Target, a DhaL domain-containing protein from a Chloroflexota bacterium: MDASMTERSPFKELDGNDLKRIFGAGTVWLERNAPFINSLNVFPVPDGDTGTNMLLTMQTAMRQANANHSPNAGEISAAISHGALLGARGNSGVILSQILRGMARGMDKREKIDATLFAEAGQARKN

Starting design, a 76-residue minibinder: MKKAKEEEEFLKELEEIAKEYIKKLEKKGKKKKPIKIIIILFFLGIMFAIYVLNKDVSKKEIKKIFKKVLEFIFNI

Predicted starting complex, target first:
């Protein structure tokens, strides 16, 4: 009869500081793995600077995000998107910035988001 | 500590999902394949970071989110 708090485990809501940590970790992941990816011949003819361009794009995005001290998820996602646009390098950087812009638009003005909105915000670029 | 093995297993699950989509890119002859593969790997890192930072989060839901992101990348 008692309400079961464990019947479903909803995602923990994420604020702007959580977004900084998540995208920061993704940027470190990209930094550590870009040289590895280039060495694996997993592409028919890799663009020699595609991984570097994405990394540089994310570094600028994270500088903008870290300069913004708001805990508001919408504000931090907008800072990430703005920084990525300003720092976009090459075709891969532009594409990444467009994805991040769509995510920021989906999170607009929200203080906190859950992770399911994260995926839906990523799809909002075209709409 | 005991969760480190679980984290490694989940990372492998995410890698398998990414490999499926990379194979789909190769089969379908999608434009910008090398760029899309690198973006897929970036978002693999993002999904794993969400899992690690939100240990109470359902692995099933994270995989669901990842697949939605991969479908978006596949179609751009």
């Amino acid at each position: 009869m008692d309400a079961s708090m464990t019947e479903r485990s909803p995602f923990k809501e994420l604020d702007g500081n959580d977004l900084k940590r998540i995208f920061g970790a993704g940027t470190v992941w990209l930094e550590r793995n870009a040289p590895f990816i280039n060495s694996l011949n997993v592409f028919p003819v890799p663009d020699g600077d595609t991984g570097t361009n994405m990394l540089l794009t994310m570094q600028t995005a994270m500088r903008q995000a870290n300069a913004n001290h708001s805990p508001n998820a919408g504000e931090i996602s907008a800072a990430i998107s703005h920084g990525a646009l300003l720092g976009a390098r090459g075709n891969s950087g532009v594409i990444l910035s467009q994805i991040l812009r769509g995510m920021a638009r989906g999170m607009d003005k929200r203080e906190k988001i859950d992770a399911t909105l994260f995926a839906e915000a990523g799809q909002a670029r075209k709409n | 500590m005991k969760k480190a093995k679980e984290e490694e297993e989940f990372l492998k699950e995410l890698e398998e999902i990414a490999k499926e989509y990379i194979k789909k890119l190769e089969k379908k002859g999608k434009k910008k394949k090398p760029i899309k593969i690198i973006i897929i790997l970036f978002f693999l890192g993002i999904m794993f970071a969400i899992y690690v930072l939100n240990k109470d989060v359902s692995k099933k839901e994270i995989k669901k989110i990842f697949k939605k992101v991969l479908e978006f990348i596949f179609n751009i």

The site was a broad, mostly hydrophobic surface formed by several target helices. It included I22, F23, W29 and I37, the methionines M54 and M58, a stretch from N91 to M103, and a patch around F118, with F11 contributed by a loop. The binder laid its second helix across this surface, while its third helix reached target F11, I99 and A119. Every structure and outcome here was predicted by computation, and none was measured.

## Trial 1: Position 39

The first substitution was I to L at position 39, in the binder's second helix, where isoleucine touched target M54, I95 and I99. The variant outperformed the start by a wide margin in silico and became the best design so far.

Leucine kept M54 and I99 but exchanged I95 for L96. Nearby, binder I35 gained target T50, and binder F42 lost target M54. Since the two side chains are equal in size, the benefit probably came from how leucine's branching fitted among the neighbours present at this stage.

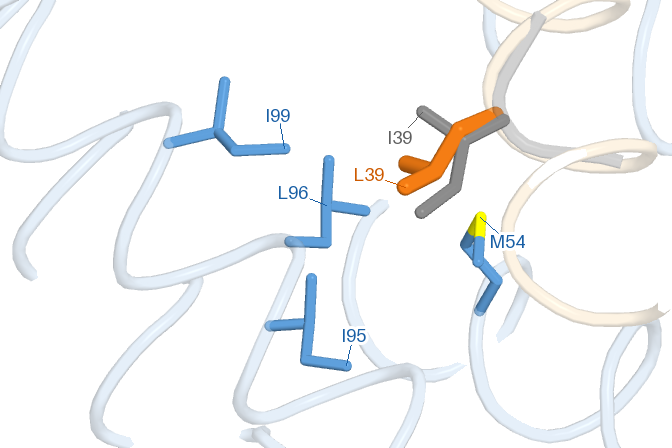
I to L at position 39, with the old side chain in gray, the new one in orange, and target M54, I95, L96 and I99 in blue. Throughout, dashed lines are the polar contacts of just the one model drawn; some don't hold up in repeat predictions, and the text doesn't count them.

## Trial 2: Position 75

N to Q at position 75 lengthened a residue late in the third helix that had no lasting contact with the target. Predicted performance stayed about level, and asparagine was retained.

Glutamine found no steady partner either, which may explain the indifference. Contacts appeared elsewhere, from binder E15 to target F36 and binder I38 to target L30, without evident benefit.

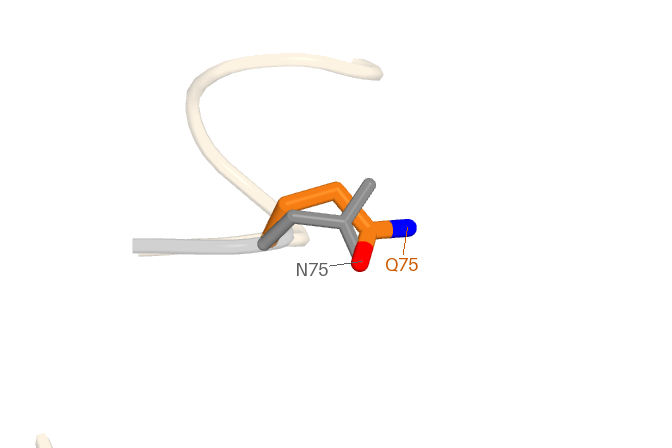
N to Q at position 75, with no target residue near enough to be drawn.

## Trial 3: Position 72

In the third helix, binder F72 lay against target I99, G122 and R125. The substitution, F to W at position 72, was expected neither to help nor to hurt, and was set aside.

Tryptophan kept I99 and G122 and made a hydrogen bond to the G122 backbone, but gave up R125. Binder I35 also lost target N91, and binder L39 lost target L96. The gains and losses may have cancelled.

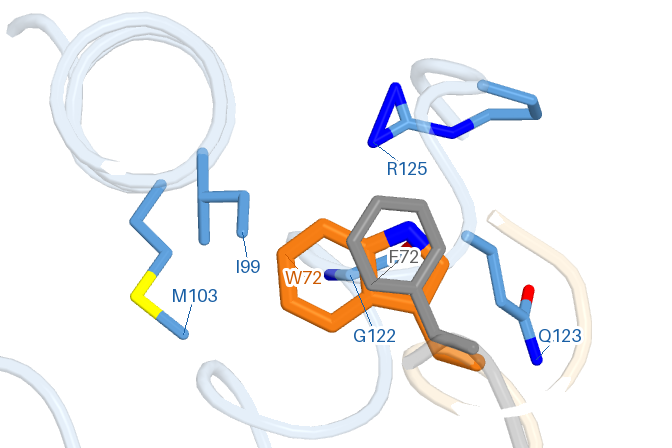
F to W at position 72, with target I99, M103, G122, Q123 and R125.

## Trial 4: Position 68

K to Y at position 68 replaced a third-helix lysine that rested on target A119. In silico, the variant greatly underperformed the best design so far and was dropped.

The complex could not be modelled reliably, so tyrosine's contacts were unknown. Lysine can lay its slender chain on a surface while keeping its charge in water, and a rigid aromatic ring may have been unable to fill that role.

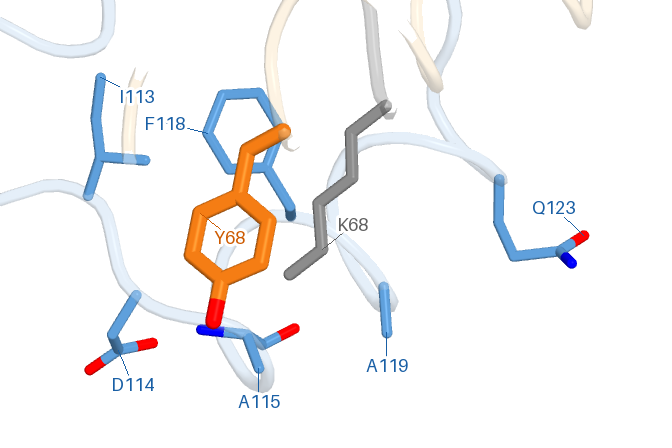
K to Y at position 68, with target residues including A115, F118, A119 and Q123.

## Trial 5: Position 53

Binder L53, at the end of the second helix, touched target I22. The substitution L to D at position 53 was expected to hurt severely, so leucine stayed.

No trustworthy arrangement of the two proteins emerged. A likely cause was the placement of a charged carboxylate against the hydrophobic target I22, where it would shed water with little in return.

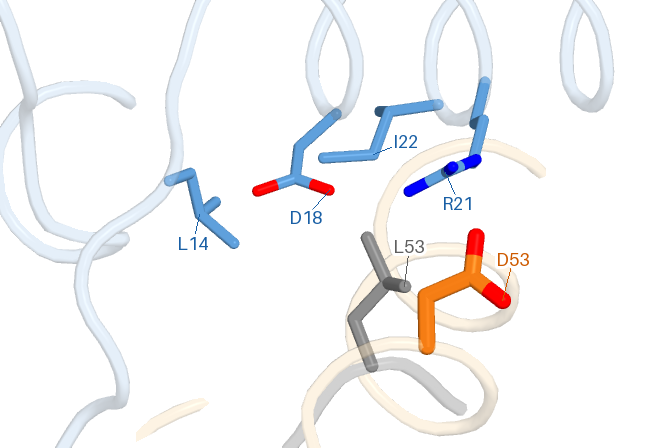
L to D at position 53, laid onto the earlier design's pose, with target L14, D18, R21 and I22.

## Trial 6: Position 68

K to I at position 68 put a branched aliphatic residue in place of the lysine that contacted target A119. This variant underperformed by a large margin in silico and was discarded.

Its placement on the target was too uncertain for contacts to explain the result. Tyrosine and isoleucine differ in shape but both removed a flexible, positively charged side chain, suggesting that charge or flexibility mattered here.

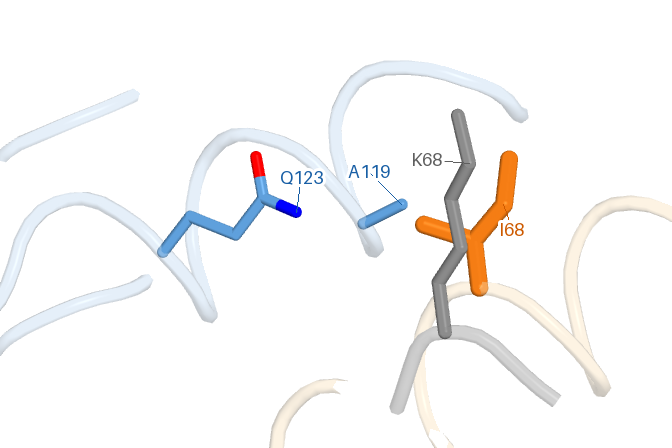
K to I at position 68, with target A119 and Q123.

## Trial 7: Position 35

Near the start of the second helix, binder I35 met target T50, N91, S92 and I95. With I to T at position 35, the variant outperformed the best design so far in silico, and T35 was carried forward alongside L39.

Threonine retained only S92 and I95, while binder I37 picked up target F43. This corner of the target is partly polar, so a smaller side chain bearing both a methyl and a hydroxyl may have suited it better, although no new hydrogen bond was seen.

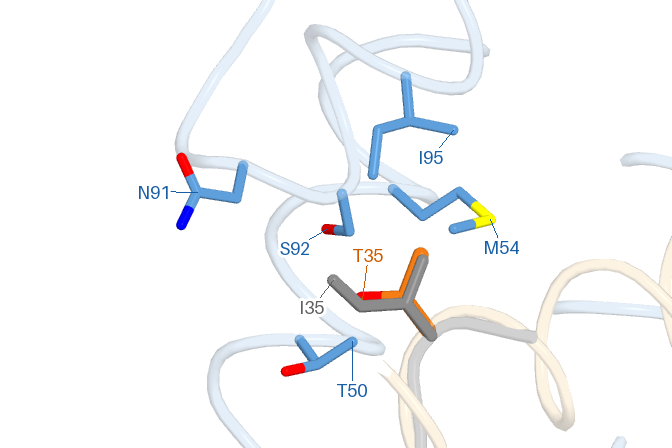
I to T at position 35, with target T50, M54, N91, S92 and I95.

## Trial 8: Position 38

I to G at position 38 removed a second-helix side chain that contacted target L30, P46, T50, G51 and M54. The substitution was expected to help greatly, and G38 joined T35 and L39 in the best design so far.

Glycine only grazed target L30, I37 and M54, but the surrounding contacts shifted. Binder P34 gained target L40 and T50, and binder I37 gained target L40. Binder I22 and I37 both left target F43, and binder F42 left target L30. Glycine usually costs a helix some stability, but here removing bulk may have let the start of the helix settle more comfortably on the target.

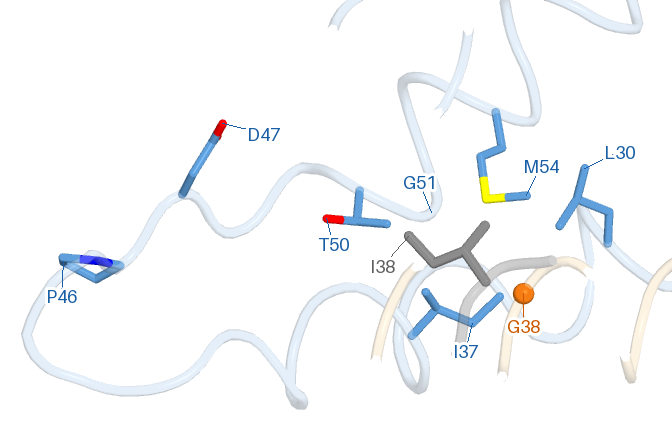
I to G at position 38, with target residues including L30, I37, P46, T50 and M54.

## Trial 9: Position 69

Binder V69, in the third helix, leaned on target F118. V to I at position 69 made little difference in silico and was not adopted.

Isoleucine touched the same ring and nothing more, so its extra carbon apparently found no useful space to fill.

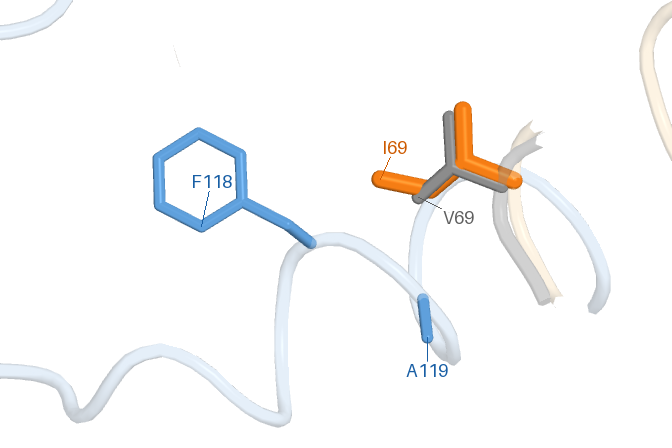
V to I at position 69, with target F118 and A119.

## Trial 10: Position 42

F to A at position 42 removed a ring, midway along the second helix, that sat among target F23, G26, T27, M58 and L96. The variant underperformed in silico, and phenylalanine was kept.

Alanine made only glancing contact with target G26, and a new contact between binder T35 and target M54 did not make up the difference. The ring probably filled a hydrophobic hollow beside target G26 that a methyl group left largely empty.

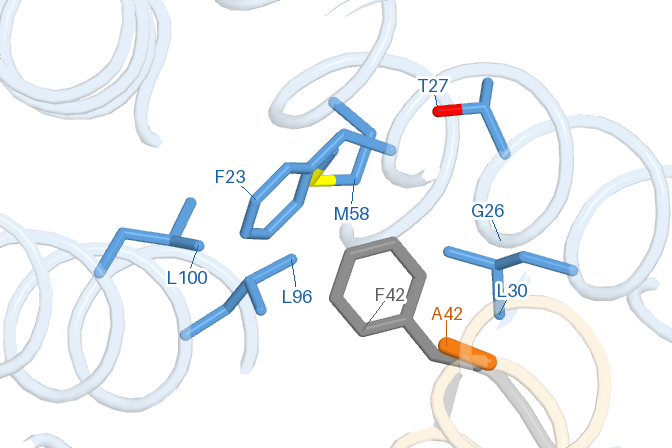
F to A at position 42, with target residues including F23, G26, T27, M58 and L96.

## Trial 11: Position 34

At the beginning of the second helix, binder P34 touched target L40 and T50. P to K at position 34 left predicted performance essentially unchanged, so proline remained.

Lysine preserved those contacts, reached target V42 and formed a hydrogen bond to the backbone of target N38. The cost of ordering a long side chain may have offset these additions.

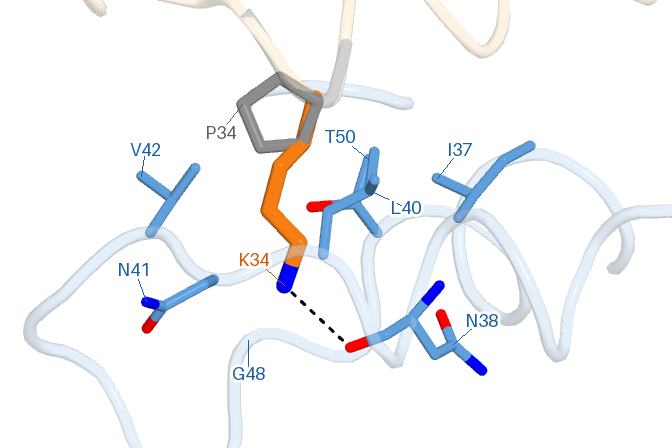
P to K at position 34, with target residues including N38, L40, V42 and T50.

## Trial 12: Position 44

L to Q at position 44 introduced an amide where a second-helix leucine lay against target W29. The variant roughly matched the best design so far in silico and did not replace it.

Glutamine still met W29, and binder L53 gained target D18. An amide side chain can also rest on an aromatic ring, which may be why polarity was tolerated.

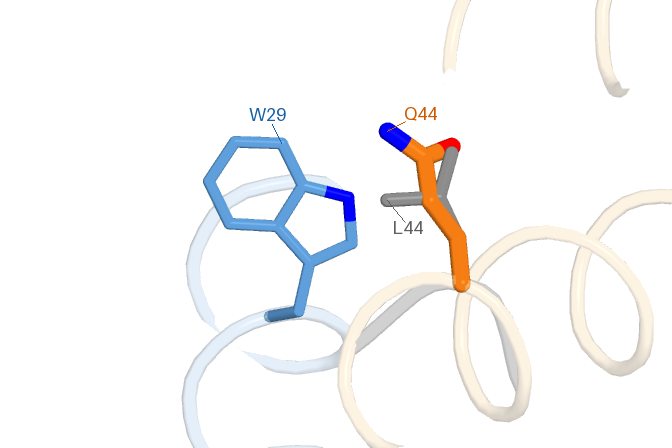
L to Q at position 44, with target W29.

## Trial 13: Position 53

Binder L53 now contacted target R21 and I22. From L to I at position 53, neither help nor harm was expected, and leucine was retained.

Isoleucine reached the same partners. Set beside the aspartate result, this suggested that hydrophobic character mattered more here than exact branching.

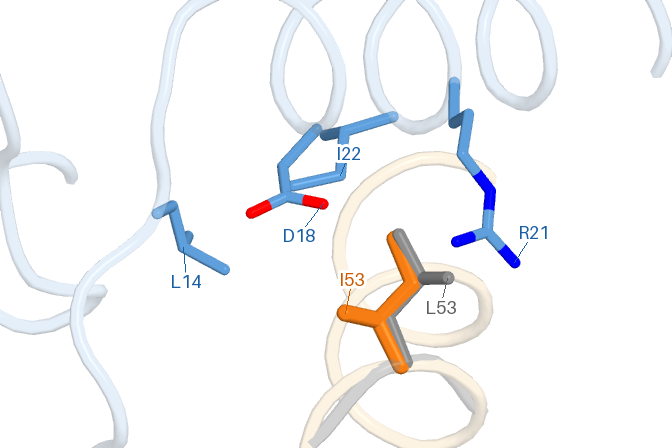
L to I at position 53, with target L14, D18, R21 and I22.

## Trial 14: Position 57

V to M at position 57 altered the loop between the second and third helices, where valine touched target F11. The two designs performed about equally in silico, and valine stayed.

Methionine kept F11 and extended to target A115, but binder I65 lost its own contact with F11. The longer side chain seemed to redistribute the packing without improving it.

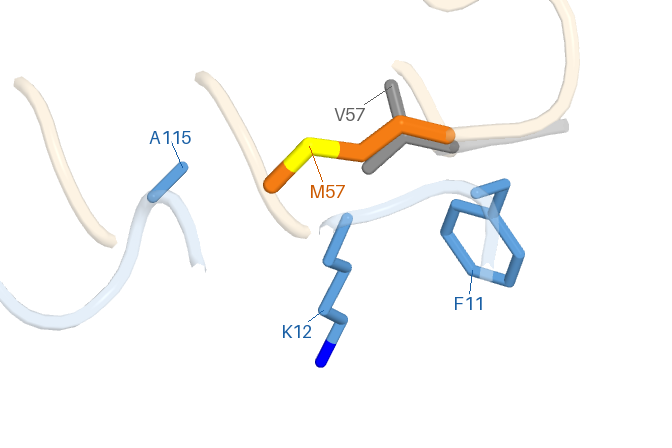
V to M at position 57, with target F11, K12 and A115.

## Trial 15: Position 32

Binder K32, in the loop before the second helix, rested against target I95. K to H at position 32 was predicted to be about neutral and was not carried forward.

Histidine made the same contact, which apparently did not depend on lysine's length or charge.

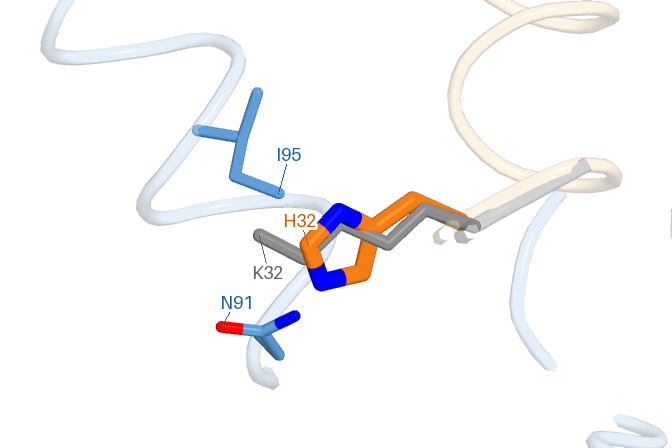
K to H at position 32, with target N91 and I95.

## Trial 16: Position 39

L to I at position 39 restored the starting residue where leucine touched target M54, L96 and I99. In silico, the variant came out about even with the best design so far, which kept its leucine.

Isoleucine held M54 and I99 and lost L96, so the L96 contact alone could not explain the large gain in the first trial. With binder T35 and G38 now in place, the helix may have had room to accommodate either shape. The value of a substitution can depend on its neighbours.

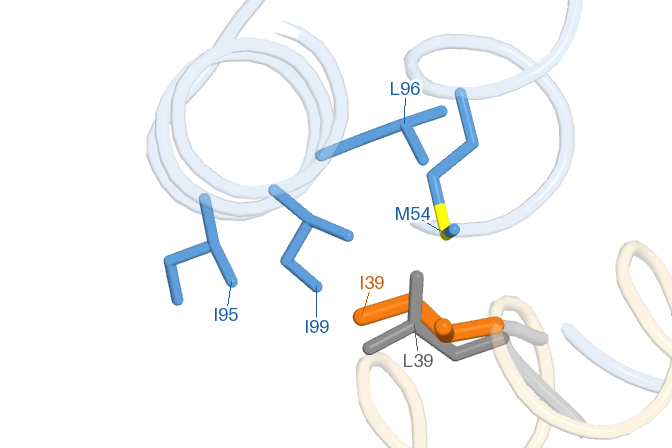
L to I at position 39, with target M54, I95, L96 and I99.

## The design and its interface

The overall best design: MKKAKEEEEFLKELEEIAKEYIKKLEKKGKKKKPTKIGLILFFLGIMFAIYVLNKDVSKKEIKKIFKKVLEFIFNI

It carried I to T at position 35, I to G at position 38 and I to L at position 39. It far outperformed the starting design in silico, and its interface was predicted with confidence.

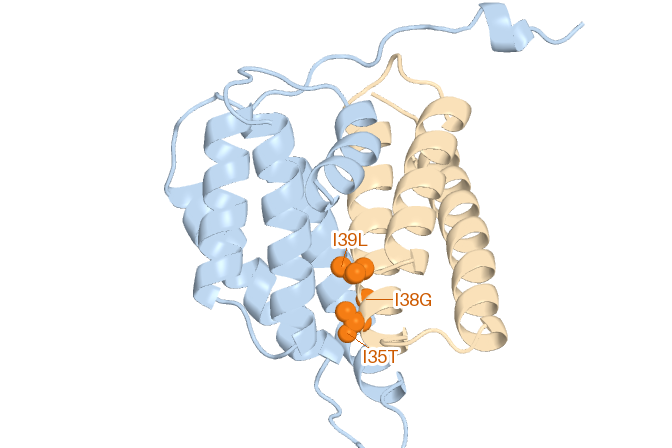
The whole final complex, with the target in pale blue, the binder in pale orange, and side chains that differ from the start as orange spheres.

The predictions favored a hydrophobic second helix, with an aromatic ring at binder position 42 reaching target F23, M58 and L96, and leucine or, in the final setting, isoleucine at position 39. Binder L41, F43, I46, I50 and I65 extended this hydrophobic face in the model, though they were never varied. Near the start of the second helix, less bulk was preferred, with threonine at position 35 and glycine at 38. Position 53 suited an aliphatic side chain, and position 68 did best with lysine.

The substitutions to avoid, as expected to hurt, were alanine at binder position 42, aspartate at 53, and tyrosine or isoleucine at 68. Positions 32, 34, 44, 57, 69, 72 and 75 each tolerated the one alternative tried, but added contacts or hydrogen bonds there brought no predicted advantage.